# Nanobody design against a Bacillaceae XRE family transcriptional regulator

The target, an XRE family transcriptional regulator: MHVGDVIRNHRIEANLTRKQLAVKIRIGENLLFQYENNEKVPDLQTILKISTVLDVPASEFLDHTEEFYNL

The starting nanobody, numbered sequentially along its chain: EVQLVESGGGLVQPGGSLTLSCAASGFEYGINAMAWYRQAPGKKRELVAGVSNDDLTGYMDSVKGRFTISRDNAKNSVYLQMNSLRAEDTAVYYCAATEEGSGNKFYWGQGTLVTVSS

A model of the two together, with the target as the first chain:
Amino acid sequence: MHVGDVIRNHRIEANLTRKQLAVKIRIGENLLFQYENNEKVPDLQTILKISTVLDVPASEFLDHTEEFYNL
Amino acid sequence: EVQLVESGGGLVQPGGSLTLSCAASGFEYGINAMAWYRQAPGKKRELVAGVSNDDLTGYMDSVKGRFTISRDNAKNSVYLQMNSLRAEDTAVYYCAATEEGSGNKFYWGQGTLVTVSS
Repeated sequence: MHVGDVIRNHRIEANLTRKQLAVKIRIGENLLFQYENNEKVPDLQTILKISTVLDVPASEFLDHTEEFYNL
Repeated sequence: EVQLVESGGGLVQPGGSLTLSCAASGFEYGINAMAWYRQAPGKKRELVAGVSNDDLTGYMDSVKGRFTISRDNAKNSVYLQMNSLRAEDTAVYYCAATEEGSGNKFYWGQGTLVTVSS
């Protein structure tokens, strides 16, 4: 499962539209669409915002991004 | 030259508390996220807590409710308040930061050891 799928699944569980989540994390809706479809990998700052807004531990998102980060 | 300098590690009994501090300098552009990672022997480095440049925070599940991350942008510093410490929190703790415009590049400190033991 890729990070975009995890984001989308948690957003849906929170009963938020993509537009609503994009507003809450202060990014464009199209950029969130790209994250959810795995067209771009969100950086740590974006993951922290998503973690806060969805009230989901950041590790659930970061376990799917380690290969894209130069850790 | 980018530098991240950690302090505050030490030996503490289970149930105790510690505060880790990290001061950042030398960034050419703005600092985005700041974070604490940890690495125990034989394990991979893992996120403990992070904070965005506008104070949104994320935690690993096992520390949520026990640890609090905060930052002071005027001092380019990040702090980790660790309460209710457990033996499994024993690790080297690393300060990390990302820079505006640098994609997913992480800058790391040298680490500070936290040992939770009777």

All structures and binding changes here are computed predictions, not laboratory measurements.

## CDR2 and the target helix around Q45 to T52

With S52→L + N104→M in place, predicted binding falls sharply. In the starting design, which is the first parent, binder S52 rests against target Q45, and N104 in CDR3 meets target D43 and Y69. The mutant cannot be placed reliably on the target, so its contacts are unknown and neither edit can be singled out.

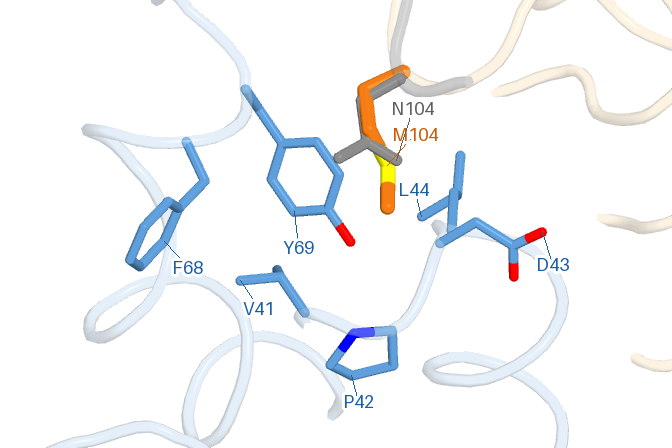
N104→M near target D43, F68 and Y69, with the old side chain gray, the new one orange and target residues blue. Here and below, any dashes link polar atoms that lie close in one sampled model; a bond that most other predictions lack is treated as absent in the text.

In our computational screen, S52→D alone is predicted to weaken binding greatly. No dependable complex emerges. Aspartate brings both extra bulk and a charge to the spot where serine meets target Q45, so this position probably has a narrow tolerance for size, charge or both.

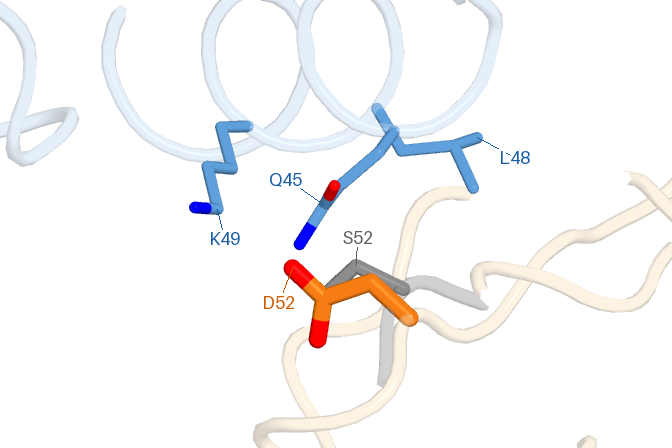
S52→D beside target Q45, L48 and K49.

In silico, the affinity of the V51→W mutant declines steeply relative to the parent. Binder V51 only grazes target L48, and the mutant's binding geometry is uncertain. This position usually points into a nanobody's core, so tryptophan may distort the base of CDR2.

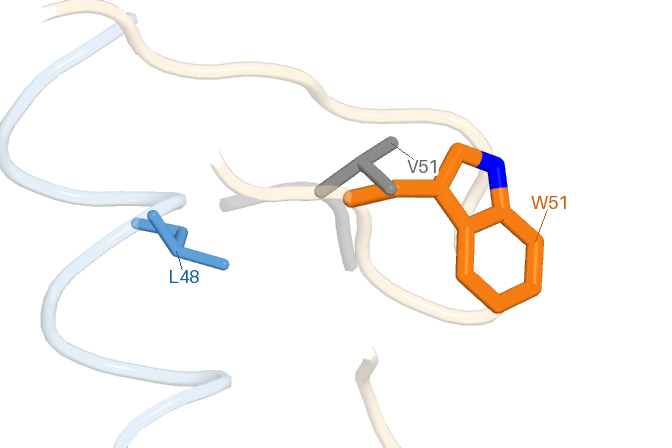
V51→W with target L48.

When introduced into this binder, T57→L has no appreciable effect on predicted binding. Binder residue 57 hydrogen-bonds to target T52 through its backbone in both designs, which likely explains the tolerance. Binder S52 gains packing against target K49, and D54 a salt bridge to the same lysine, without net benefit. The edit is not kept.

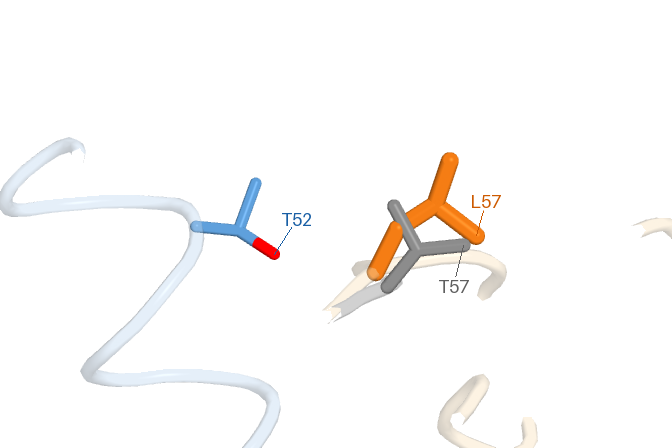
T57→L next to target T52.

The L56→Q + Y59→F mutant is predicted to bind more tightly than the parent, and replaces it. Binder Q56 lies against target K49 and T52 as leucine did, and F59 preserves the main-chain hydrogen bond with target A58. The new contacts are in the framework, where binder Y37 reaches target L71 and binder D61 forms a backbone hydrogen bond to target S59. A subtle reseating of the binder may be responsible, but neither edit is tested separately.

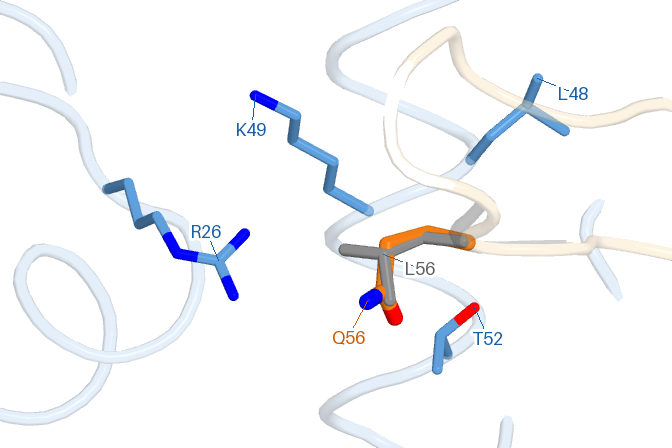
L56→Q among target R26, L48, K49 and T52.

Our model suggests that V51→N + D54→S severely hinders recognition of the target. In the new parent, binder V51 and D54 have only glancing contact with target L48 and K49, respectively, and the mutant yields no trustworthy arrangement. Such light contacts do not explain the loss. Together with V51→W, the result would fit a structural role for valine, although the second edit clouds that reading.

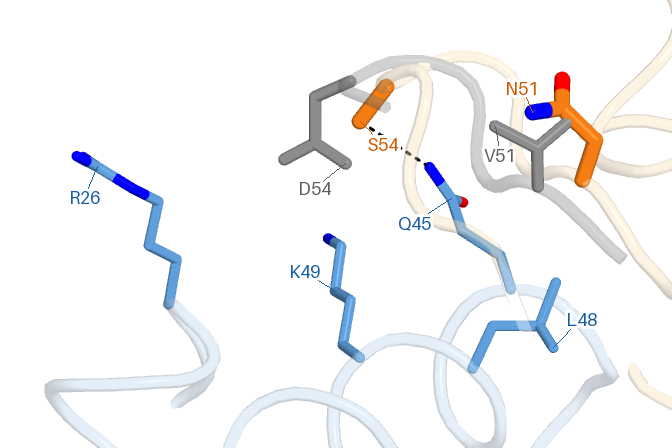
V51→N + D54→S with target R26, Q45, L48 and K49.

With G58→A in place, modelled binding falls. Binder G58 skims target L48, S51 and A58, and alanine adds just a brush with T52. Binder S52 and D54 engage target K49, but Y37 leaves target L71, and the backbone hydrogen bonds from binder F59 and D61 to target A58 and S59 disappear. Even a methyl group may be enough to push these closely paired backbones apart.

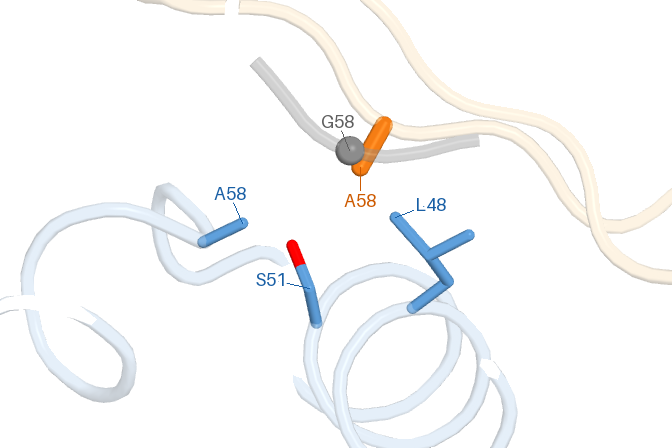
Binder G58→A facing target L48, S51 and A58.

## The CDRs around target D43 to L48

A35→L + N104→L is predicted in our screen to weaken binding substantially. Binder A35 in CDR1 lies at the fringe of target L44, while N104 contacts target D43 and Y69. The mutant's placement is too uncertain to interpret. Leucine could overfill the space around position 35, but this pair alone cannot assign the loss.

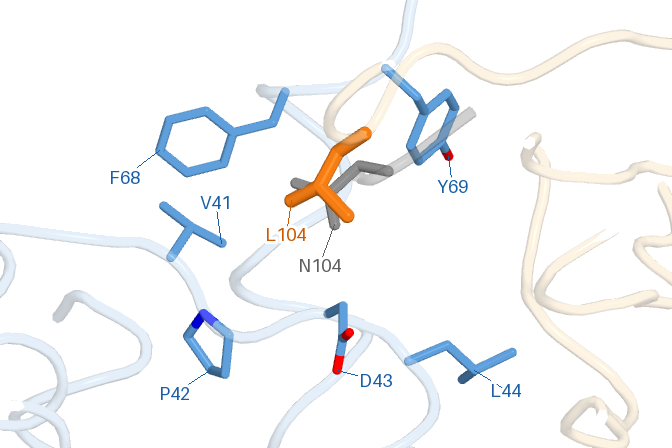
N104→L near target V41, D43, F68 and Y69.

The computed affinity of the D54→S mutant declines relative to the parent. Binder residue 54 trades a faint contact with target K49 for an equally faint one with Q45. Binder A33 loses its packing and backbone hydrogen bond to target Q45, and binder S52 shifts from Q45 to target L48. Aspartate, which pairs with target R26 in the starting design, may help align the loops through its attraction to this basic patch.

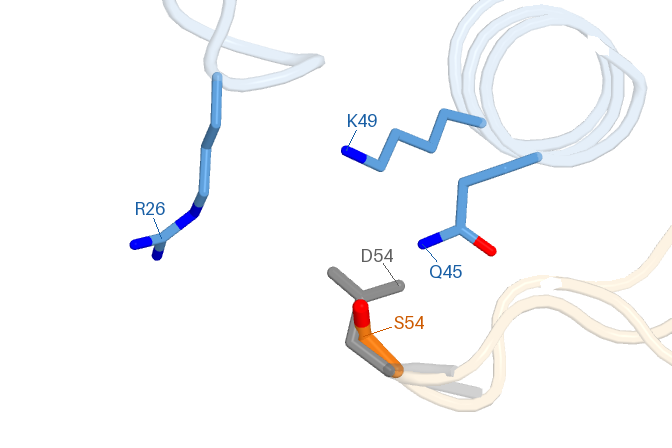
D54→S with target R26, Q45 and K49.

Introducing S52→Q + F106→L strongly impairs predicted binding. In the parent, binder S52 touches target Q45, and F106 in CDR3 nestles among target L44, Y69 and L71. No credible binding mode is found for the mutant. The earlier losses with replacements of S52 make glutamine the likelier cause.

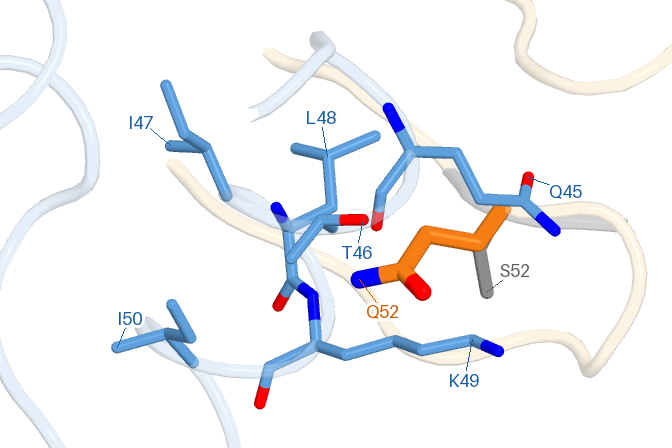
S52→Q near target Q45, L48 and K49, with the mutant laid onto the parent's pose.

The complex with the S52→N + G58→F mutant is expected to be far weaker than the parent's. The edits enlarge binder residues facing target Q45 and the target L48, S51 and A58 patch, respectively, and the resulting contacts cannot be established. Crowding is plausible at either site, since each has already responded poorly to a single edit.

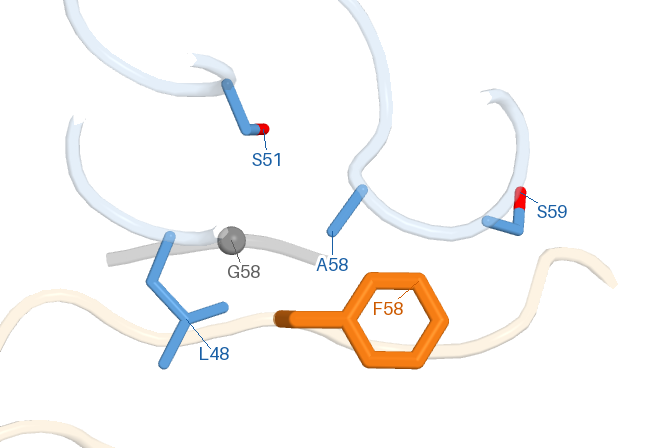
G58→F facing target L48, S51, A58 and S59.

## CDR3 and the target's C-terminal end

Our model suggests that Q56→M + N104→L enhances recognition of the target, and both edits are carried forward. Binder M56 keeps the contacts with target K49 and T52. Binder L104 retains target D43 and Y69 and extends to V41 and F68, nonpolar partners that should suit leucine. That is an attractive explanation, although methionine may contribute too. The result also points toward A35→L as the problem in the earlier pairing with N104→L.

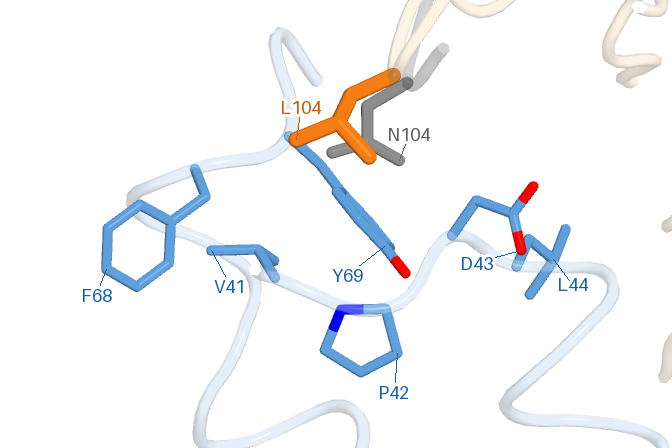
N104→L among target V41, D43, F68 and Y69.

With F106→L in place, predicted binding rises, and this mutant becomes the parent. Leucine gives up the ring's contacts with target L44 and L71, stays against Y69 and gains a backbone hydrogen bond to N70. Binder T98 now meets target L44 and binder S52 reaches target K49, while L104 parts from target Y69. The smaller side chain may let CDR3 settle closer to the target. Although the parent differs, this strengthens the suspicion that S52→Q caused the loss when paired with this edit.

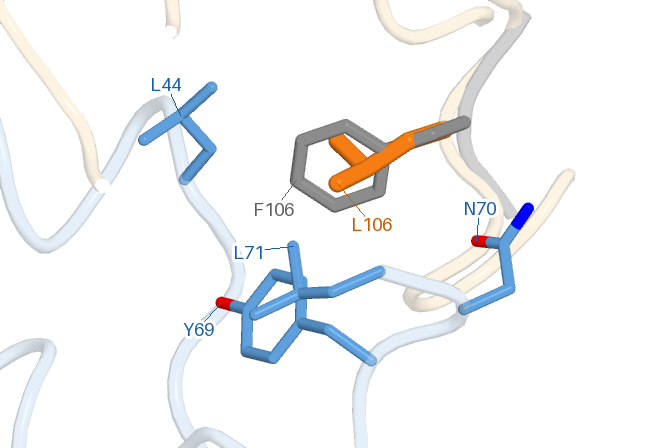
F106→L with target L44, Y69, N70 and L71.

## CDR2 and CDR3 along the target helix from L44

Our screen predicts that M56→D + G58→L weakens binding drastically. Binder D56 keeps target T52 but exchanges K49 for L48, forming no salt bridge with the lysine. Binder L58 presses on target L48 and A58, which glycine only approached. Binder S52 slips from target Q45 and K49 to L48, and binder K44 loses its packing against target E66. Bulk at position 58 may displace CDR2, consistent with the alanine and phenylalanine mutants, but the short, charged residue at 56 could also be costly.

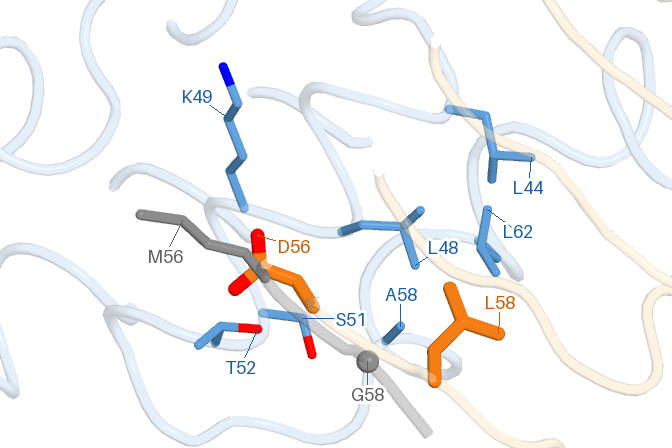
M56→D + G58→L against target L48, K49, T52 and A58.

In silico, the affinity of the N53→D mutant is on par with the parent, which is retained. Binder D53 preserves both the backbone and side-chain hydrogen bonds to target Q45 and adds packing there. Binder L104 regains target Y69, while binder K44 stops packing against target E66. Aspartate resembles asparagine in shape and also accepts hydrogen bonds, which probably suffices here.

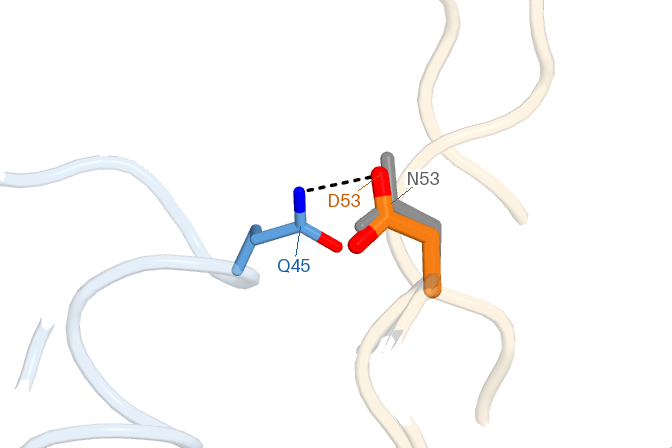
N53→D beside target Q45.

When introduced into the parent, T98→E impairs modelled binding. Like threonine, binder E98 contacts target L44, and it adds hydrogen bonds to the backbone of target L44 and Q45. However, it also lies against target D43, bringing negative charges together, and binder K44 loses packing with target E66. Repulsion and the cost of stripping water from a carboxylate may outweigh the new bonds.

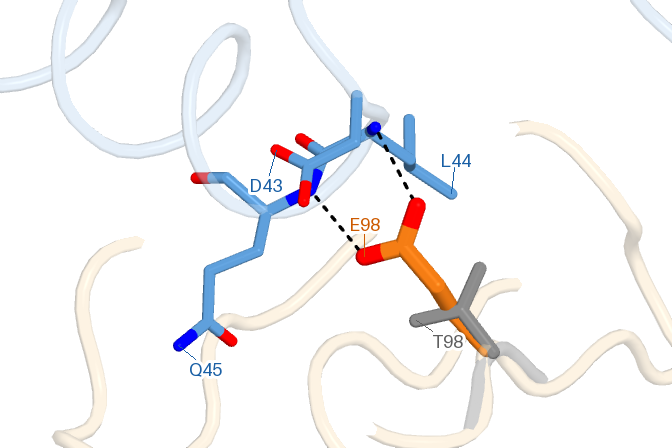
T98→E with target D43, L44 and Q45.

## The interface as a whole

The best design carries L56→M + Y59→F + N104→L + F106→L and is predicted to bind far better than the start, with a confidently modelled interface.

Its sequence: EVQLVESGGGLVQPGGSLTLSCAASGFEYGINAMAWYRQAPGKKRELVAGVSNDDMTGFMDSVKGRFTISRDNAKNSVYLQMNSLRAEDTAVYYCAATEEGSGLKLYWGQGTLVTVSS

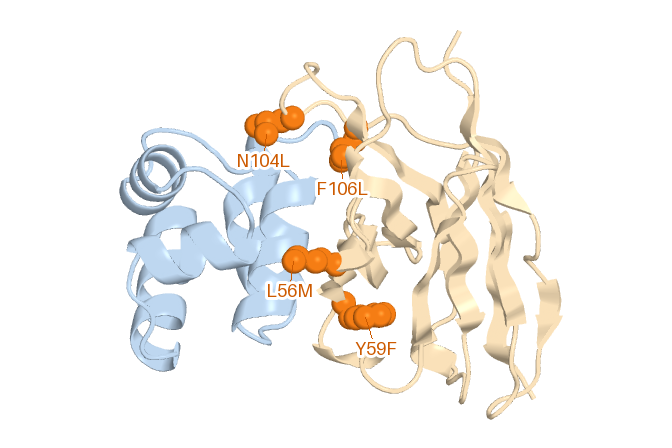
The whole final complex, with the target pale blue, the binder pale orange and side chains that differ from the start as orange spheres.

The predictions favor a binder that surrounds target Q45 with N32, A33, S52 and N53. Position 52 does best as a small, neutral serine, since every mutant replacing it fares much worse, while position 53 accepts asparagine or aspartate. Further along CDR2, they favor a long, uncharged side chain at 56 against target K49 and T52, and glycine at 58. Binder positions 57 and 59 bond through their backbones and tolerate the replacements tried.

In CDR3, the preferred design has medium-sized nonpolar side chains, with L104 against target V41 and F68, and L106 against target Y69, its backbone bonded to N70. The framework also contributes, with binder Y37 and W108 on target L71 and binder L47 on target L62. Binder K44, D54 and K64 form salt bridges to target E66, R26 and D55, respectively, though only D54 is tested by an edit.

The predictions argue against enlarging binder positions 52 and 58, removing the charge at 54, or placing an acid at 98 beside target D43. They also favor keeping binder V51 and, on less direct evidence, the small A35.